The target is an SmpA/OmlA domain-containing lipoprotein from Cytophagales.

Target sequence: MKSRLLYRILVVFAALALYSCKTAPEISGFDSKQWKDDPMGCKNQRAKFFPILEKNKDKFIKVESGQILKLLGRPDRNELYKRTQRYYVYFVNSGSQCKGVKGNYGKILRIRFDALQRVSEVITN

Starting minibinder sequence: QDYEYYDEDEPFADFLNELEENPGNFDWSQFSPDEILGVRLLMAKRKGDKKLYIILKIIIPIFFN

Predicted complex (target, then binder):
Amino acid sequence: MKSRLLYRILVVFAALALYSCKTAPEISGFDSKQWKDDPMGCKNQRAKFFPILEKNKDKFIKVESGQILKLLGRPDRNELYKRTQRYYVYFVNSGSQCKGVKGNYGKILRIRFDALQRVSEVITN
Amino acid sequence: QDYEYYDEDEPFADFLNELEENPGNFDWSQFSPDEILGVRLLMAKRKGDKKLYIILKIIIPIFFN
């Protein structure tokens, strides 16, 4: 079998996969820059956008982990769930995770990824 | 600054270290097909095998959509 045929097949599949790749959702009213500028939720900037994310949870399903990093930035925690599954954890508002703040932890957003590193669940409670 | 030191796969490091040390003796019997592909994807990324990584990423939406 000629390598040219294999190359042409791979190029076609690569083009189809790129065209079919699920990008981060477009969410009206969500400001990615302001969300990212509030690590650990300690500026309470993420709190403004949390209801919008809650309302649009289903739009994140099967979005690749790299696209979540692009949209929401570096997680506050990156926790193992199973062998190849993990959570990204984002604090939403100020709480005991913040320097000098007493009381309870702030609210958290958890995004669980499957073994293929695509969103399988968004947990907002 | 923090992006330069962020290893998003750090939670998997112990597992991947074990697999690298004993690849022929690894027990795959408890792994589903998507888990096996996921491990191969993580290992390709870890080893810097960009060709394999891209090929595996192409396969995912075709077979596990």
């Amino acid at each position: 079998m000629k390598s040219r045929l294999l190359y042409r097949i791979l190029v076609v599949f690569a083009a189809l996969a790129l065209y079919s790749c699920k990008t981060a959702p477009e969410i009206s009213g969500f400001d990615s820059k302001q969300w990212k500028d509030d690590p650990m939720g300690c500026k309470n900037q993420r709190a403004k956008f949390f209801p919008i994310l809650e309302k649009n949870k289903d739009k994140f399903i099967k979005v690749e982990s790299g696209q979540i990093l692009k949209l929401l930035g570096r997680p506050d925690r990156n926790e193992l769930y199973k062998r190849t599954q993990r959570y990204y954890v984002y604090f939403v508002n100020s709480g005991s995770q913040c320097k000098g703040v007493k009381g309870n932890y702030g609210k958290i957003l958890r995004i669980r990824f499957d073994a293929l590193q695509r969103v399988s669940e968004v947990i907002t409670n | 600054q923090d992006y330069e030191y962020y290893d998003e796969d750090e939670p998997f490091a112990d597992f991947l270290n074990e697999l690298e040390e004993n690849p022929g003796n690894f027990d795959w019997s408890q792994f589903s097909p998507d888990e096996i592909l996921g491990v191969r994807l993580l290992m390709a990324k870890r080893k810097g095998d960009k060709k394999l990584y891209i090929i595996l990423k192409i396969i995912i939406p075709i077979f596990f959509n």

All structures and binding effects described here are computed, and would need to be confirmed by experiment.

## Variant 1: E35→L

E35→L, in the binder's second helix, is predicted to impair binding severely. In the starting design, E35 forms a salt bridge with target R83 and rests against target A115. Leucine cannot pair with a charge, and the variant has no reliable bound pose to inspect. A polar group probably matters here, and the starting design remains the running best.

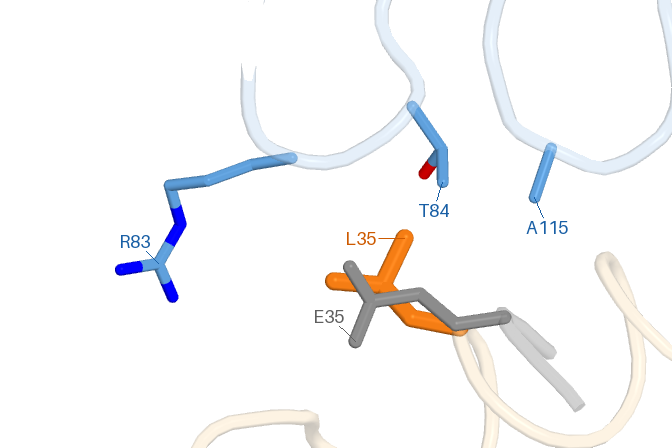
E35→L near target R83, T84 and A115, with the old side chain in gray, the new one in orange and the target's residues in blue. Here and below, any dashes link polar atoms that lie close in one sampled model; the text goes by what most predictions agree on, which may be fewer bonds.

## Variant 2: F64→E

With F64→E, in the binder's C-terminal loop, predicted binding is reduced. F64 lies against target L116, and its backbone hydrogen-bonds to target R118. Glutamate trades both interactions for salt bridges with target K62 and R118. Charge pairs exposed to water often yield little net energy, which may be why they fail to replace the hydrophobic contact. F64 stays.

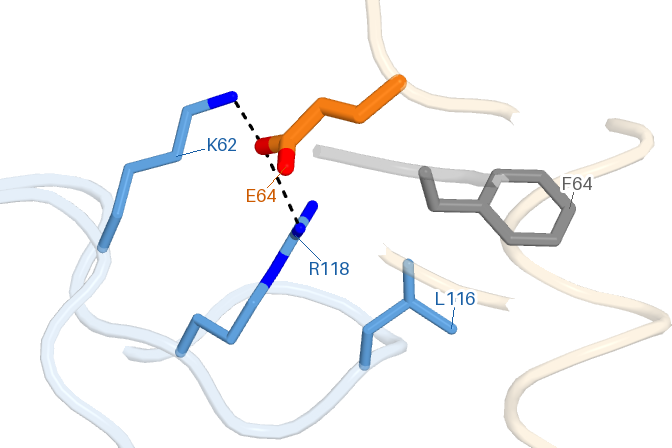
F64→E beside target K62, L116 and R118.

## Variant 3: F12→H

The substitution F12→H, in the binder's first helix, scores below the running best. F12 nestles among target L80, R83, T84, Q85, R86 and Q117. Histidine hydrogen-bonds to the Q85 backbone but loses Q117. The pose also shifts, and despite some new contacts elsewhere, binder Y6 lets go of target R74, P75 and N78. A smaller, more polar ring seems to fill this site less well, so F12 is retained.

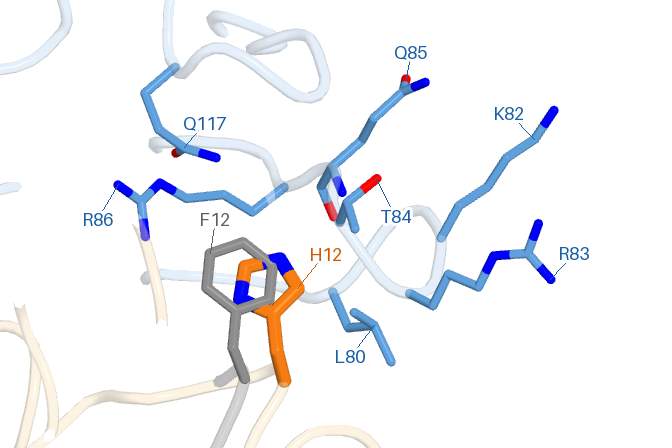
F12→H among target L80, R83, T84, Q85, R86 and Q117.

## Variant 4: D34→L

Predicted binding falls sharply with D34→L, in the binder's second helix. D34 only grazes target A115 and L116, and leucine might seem a natural partner for those nonpolar residues. Yet the variant finds no dependable pose. The aspartate's faint contacts do not explain so large an effect, and the substitution is dropped.

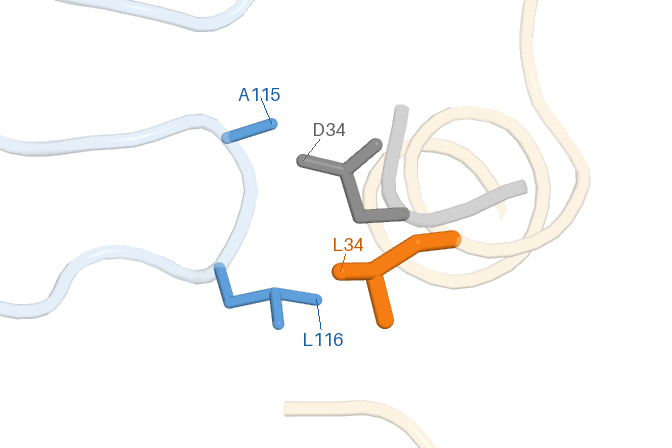
D34→L near target A115 and L116, with the variant laid onto the earlier design's pose.

## Variant 5: I60→M

I60→M, in the binder's third helix, is predicted to improve binding. Methionine packs against the same target residues as isoleucine, L116 and R118. Elsewhere, binder E8 gains a hydrogen bond to target S65 and a salt bridge with target R86.

Methionine is unbranched and flexible, so it may fit this surface more comfortably and let the rest of the binder settle. This variant becomes the running best.

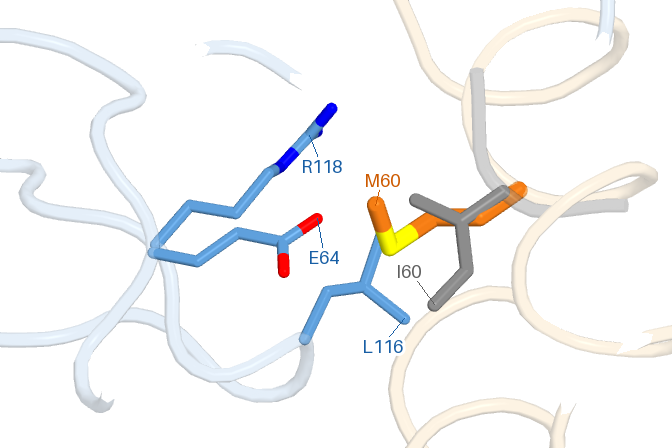
I60→M with target E64, L116 and R118.

## Variant 6: P61→I

Predicted binding is improved by P61→I, also in the binder's third helix. Proline makes no lasting contact with the target, whereas isoleucine reaches A17 on a hydrophobic target helix. Binder L42 meanwhile loses touch with target T84.

The gain could come from the new nonpolar contact or from restoring the backbone NH that proline lacks, and this variant cannot separate the two. I61 joins M60 in the running best.

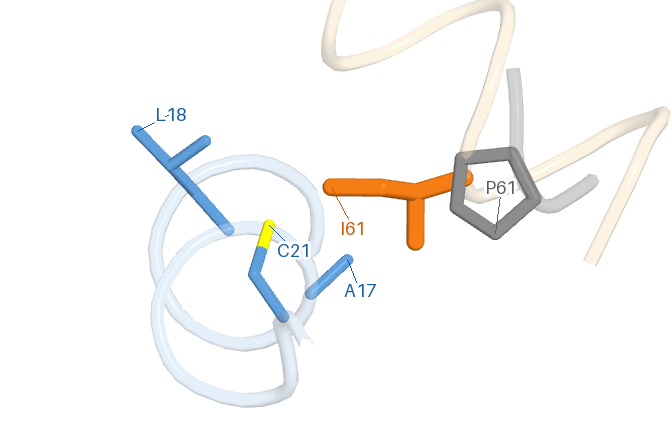
P61→I facing target A17, L18 and C21.

## Variant 7: F31→Y

F31→Y, in the loop before the binder's second helix, leaves predicted binding essentially unchanged. Either ring lies against target R83, and binder L42 regains its contact with target T84. An aromatic face is a good partner for arginine, and the added hydroxyl finds no hydrogen bond on the target. The running best keeps F31.

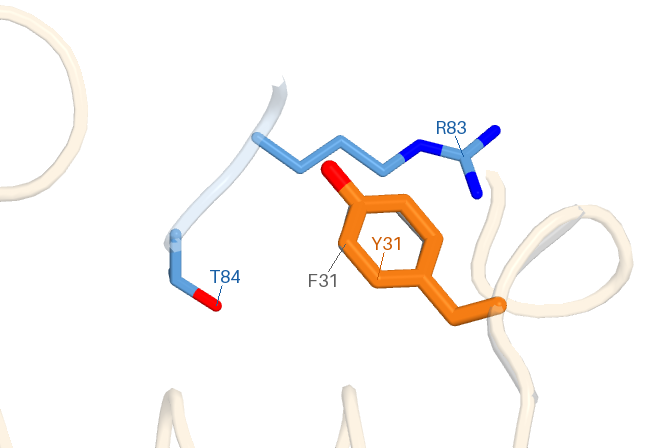
F31→Y next to target R83 and T84.

## Variant 8: V39→I

With V39→I, in the binder's second helix, the variant scores about level with the running best. Valine hardly reaches target T84, while isoleucine, one carbon larger, packs against it. The added contact is apparently too small to matter, and V39 stays.

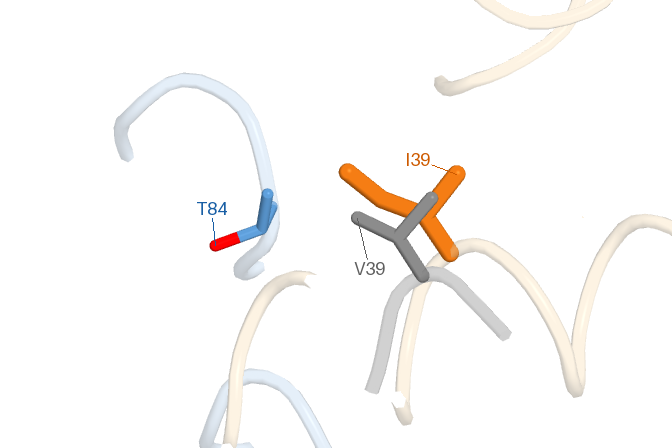
V39→I beside target T84.

## Variant 9: F15→Y

Predicted binding is largely unchanged by F15→Y, in the binder's first helix. F15 just brushes target R83. Tyrosine brushes both R83 and T84, and binder E35 also comes to rest on T84. Either ring stays at the margin of the interface, where a hydroxyl seems to have little to offer. The substitution is not carried forward.

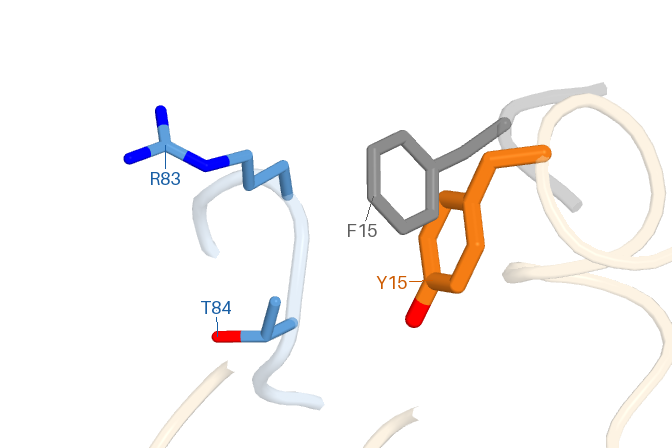
F15→Y near target R83 and T84.

## Variant 10: Y6→M

Y6→M, in the binder's N-terminal loop, is predicted to impair binding. Tyrosine spreads across target L69, R74 and P75 and hydrogen-bonds to target N78. Methionine keeps only the P75 contact. The site appears to use both the broad ring and the ability to hydrogen-bond, which a slender nonpolar chain cannot supply together. Y6 is kept.

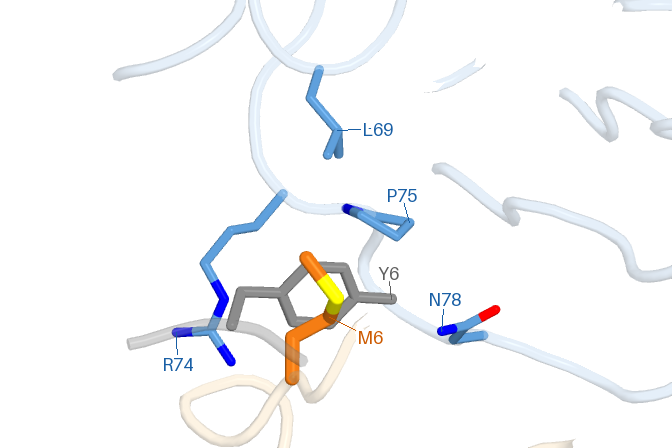
Y6→M with target L69, R74, P75 and N78, the old binder laid onto the new pose.

## Variant 11: F12→Y

The substitution F12→Y, in the binder's first helix, makes little difference to predicted binding. Tyrosine preserves all of phenylalanine's packing and adds hydrogen bonds to target Q117 and to the backbone of target T84 and R86. Binder L42 also reaches Q117.

A hydroxyl must give up its bonds to water to enter a site like this, so the new bonds may simply repay that cost. F12 remains in the running best.

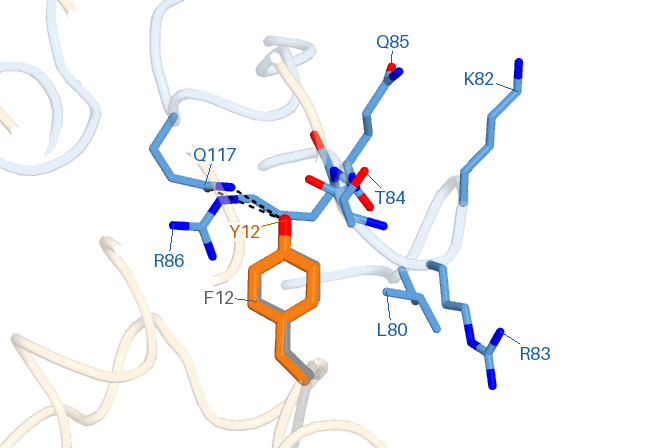
F12→Y among target L80, R83, T84, Q85, R86 and Q117.

## Variant 12: F12→L

Predicted binding is reduced by F12→L, at the same position in the first helix. Leucine still touches target L80 and T84 but loses R83, Q85, R86 and Q117. Binder F15 and L42 pick up contacts with T84 without making good the loss.

Taken with histidine and tyrosine, this suggests that the site needs a full six-membered aromatic ring, and that hydrophobicity alone is insufficient. F12 stays.

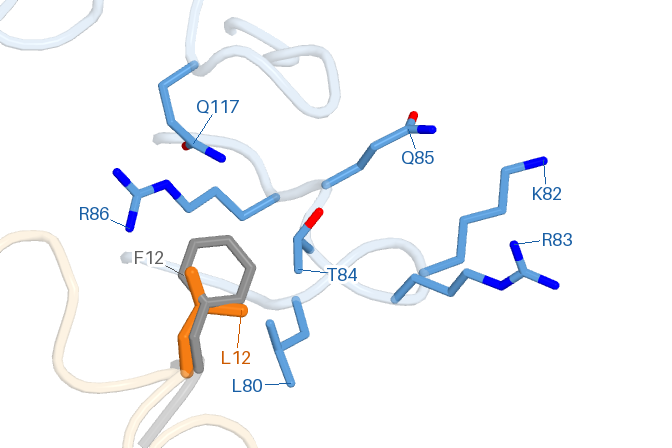
F12→L among target L80, R83, T84, Q85, R86 and Q117.

## Variant 13: F64→Y

F64→Y, in the binder's C-terminal loop, scores much the same as the running best. Tyrosine retains both the packing against target L116 and the backbone hydrogen bond to target R118. Glutamate lost both, so the ring is probably the useful feature and the hydroxyl merely tolerated. The running best keeps F64.

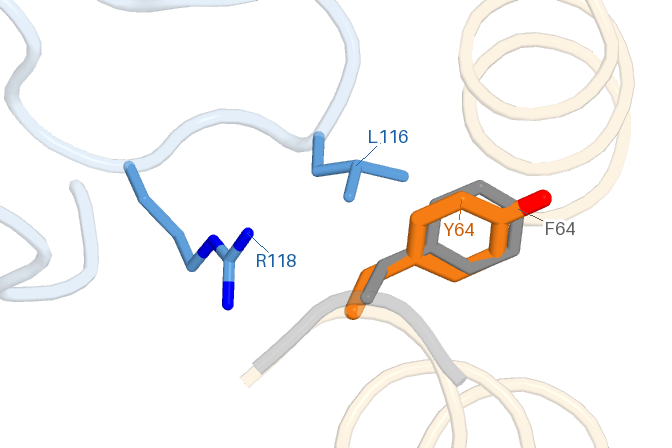
F64→Y against target L116 and R118.

## Variant 14: M60→F

M60→F, in the binder's third helix, is predicted to impair binding greatly. Methionine lies on target L116 and R118, whereas phenylalanine leaves R118 and sits on D114, A115 and L116. Binder L41 and K57 now touch L116, and L42 touches target T84. However, binder F12, E35 and L37 lose their respective contacts with target Q117, A115 and L116.

The rigid ring seems too bulky for a spot that accepts isoleucine and prefers methionine, and it disturbs the surrounding fit. M60 is retained.

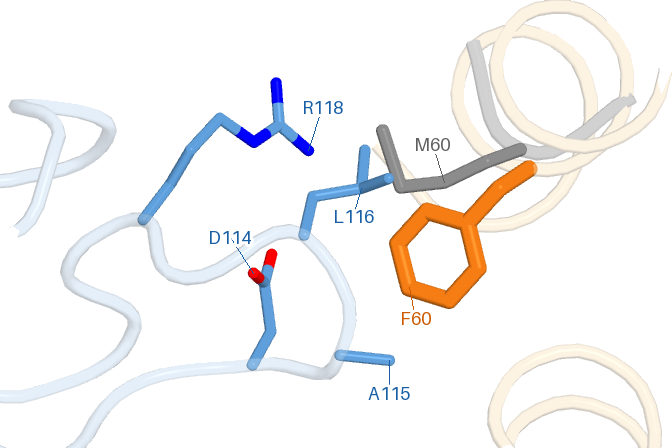
M60→F with target D114, A115, L116 and R118, the old binder laid onto the new pose.

## Variant 15: D34→I

With D34→I, in the binder's second helix, the variant scores far below the running best. As with leucine, no trustworthy pose emerges, and the aspartate's light touch on target A115 and L116 offers no explanation. An acidic residue near the start of a helix can stabilize it, so both hydrophobic replacements may be harming the binder's own structure. D34 stays.

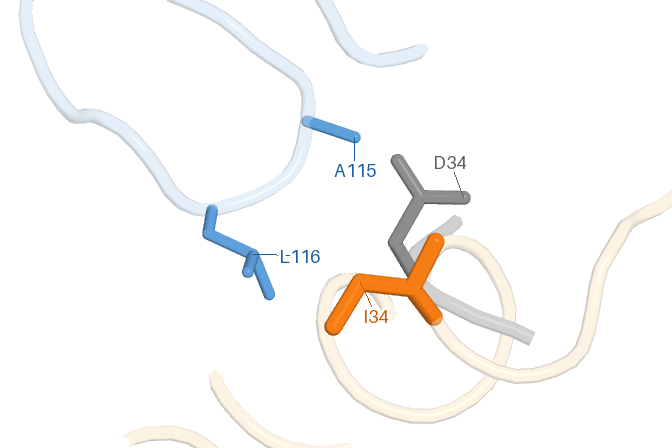
D34→I near target A115 and L116, with the variant laid onto the earlier design's pose.

## Variant 16: F15→R

The substitution F15→R, in the binder's first helix, is predicted to impair binding. Where phenylalanine only skims target R83, arginine packs against it and hydrogen-bonds to its backbone. Binder P11, however, loses contact with target L80. Bringing a positive charge toward target K82 and R83 may cost more than the hydrogen bond returns, and the arginine is not kept.

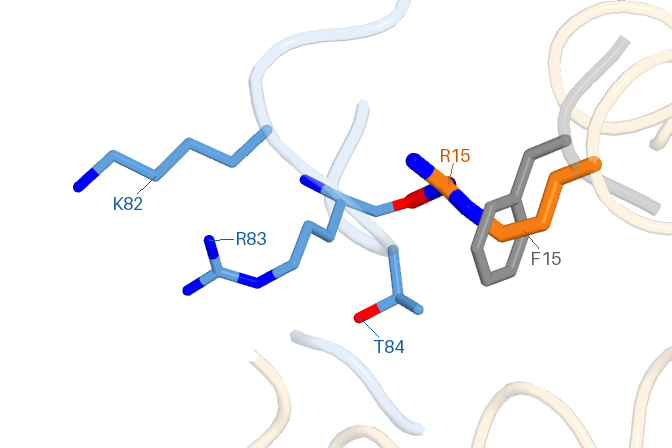
F15→R near target K82, R83 and T84.

## Variant 17: P11→I

Predicted binding is greatly reduced by P11→I, in the binder's first helix. Proline sits against target N78 and L80. Isoleucine leaves L80, touches target L69, N78 and Y88, and hydrogen-bonds to N78 through its backbone.

The pose shifts as well. Binder E10 gains a salt bridge with target R74, but binder Y6 and E8 lose their hydrogen bonds to N78, and Y6 leaves target P75. Proline's rigidity probably holds the preceding loop in register, so the same exchange that helped at position 61 is costly here. P11 stays.

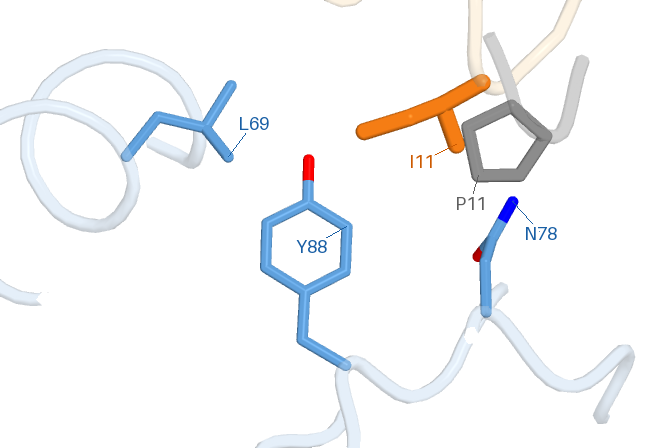
P11→I with target L69, N78 and Y88, the old binder laid onto the new pose.

## Variant 18: D9→S

D9→S, in the binder's N-terminal loop, scores below the running best. Aspartate forms a salt bridge with target R86, while neutral serine holds no steady contact. Binder F12 also loses target Q117, though binder Y6, D34 and E35 gain some packing. The charge pair likely helps secure R86, which is also part of the site around F12. D9 is retained.

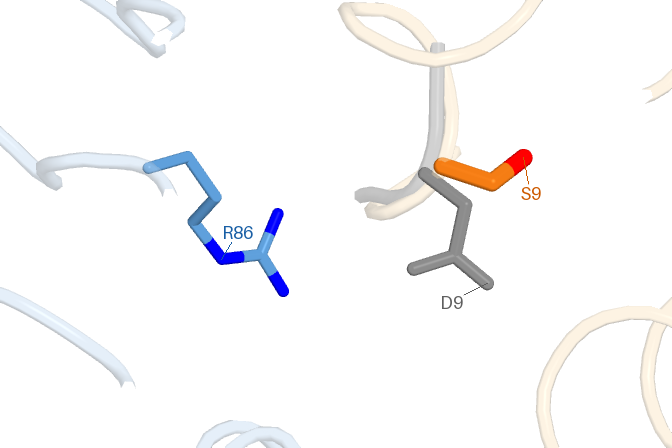
D9→S beside target R86.

## Variant 19: F15→L

F15→L, in the binder's first helix, is predicted to improve binding. Like phenylalanine, leucine has only glancing contact with the target, here at R83 and T84. The clearer changes lie elsewhere: binder D34 settles against target L116 and binder E35 against T84, while binder Y6 loses target L69.

Since tyrosine was neutral and arginine unfavorable, a smaller nonpolar side chain may help indirectly by letting the second helix seat better. L15 is carried into the running best.

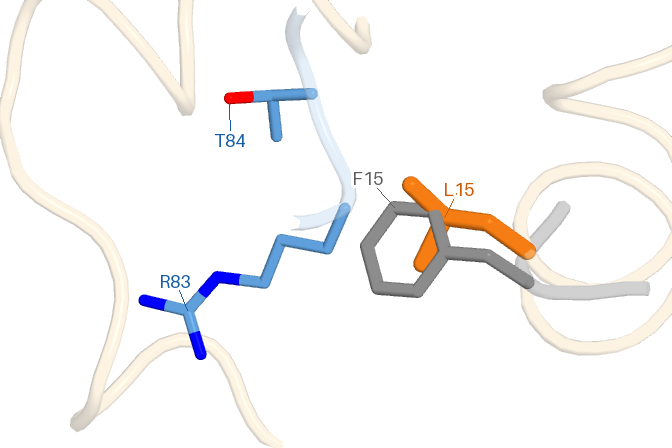
F15→L near target R83 and T84.

## What the target wants from a binder

The best design overall combines I60→M, P61→I and F15→L, and its predicted binding is far better than that of the starting design.

Final sequence: QDYEYYDEDEPFADLLNELEENPGNFDWSQFSPDEILGVRLLMAKRKGDKKLYIILKIIMIIFFN

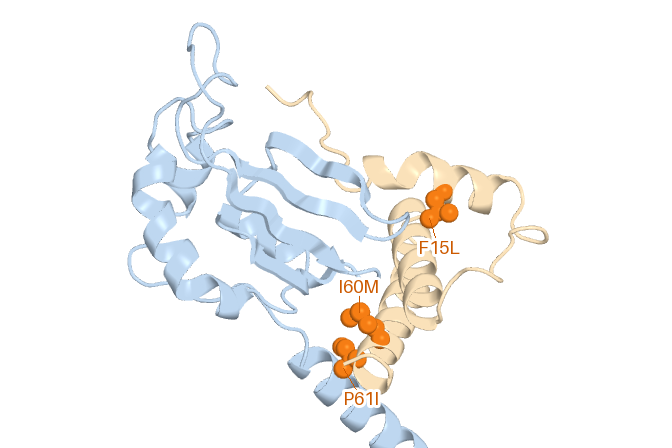
The whole final complex, with the target in pale blue, the binder in pale orange and the side chains that differ from the start as orange spheres.

The predictions favor phenylalanine or tyrosine at binder position 12, filling the site formed by target L80, R83 to R86 and Q117. Leading into it, they favor tyrosine at 6 against target R74, P75 and N78, aspartate at 9 to pair with target R86, and proline at 11. The backbone of binder E8 also ties this loop to target N78 and R86.

In the middle of the binder, either phenylalanine or tyrosine serves at 31 against target R83, and leucine is preferred at 15. The acidic residues at 34 and 35 are best kept. In the final model, E35 hydrogen-bonds to target T84 in place of its original salt bridge with R83, so its value may lie in polarity more generally.

Around target L116 and R118, the predictions favor flexible methionine at binder position 60 and an aromatic ring at 64. Isoleucine is favored at 61, where it finally touches target A17 and C21. Binder L37 on target L116, I62 on target F13 and the salt bridge from K57 to target E64 complete the modelled interface, although those positions were not varied.

The predictions argue against leucine or isoleucine at 34, leucine at 35, a bulky ring at 60, positive charge at 15, smaller side chains at 6 or 12, and replacing D9 or P11. They also warn against giving up good packing for polar contacts, since the new hydrogen bonds at 12 and 15 and the salt bridges at 64 bring no predicted gain.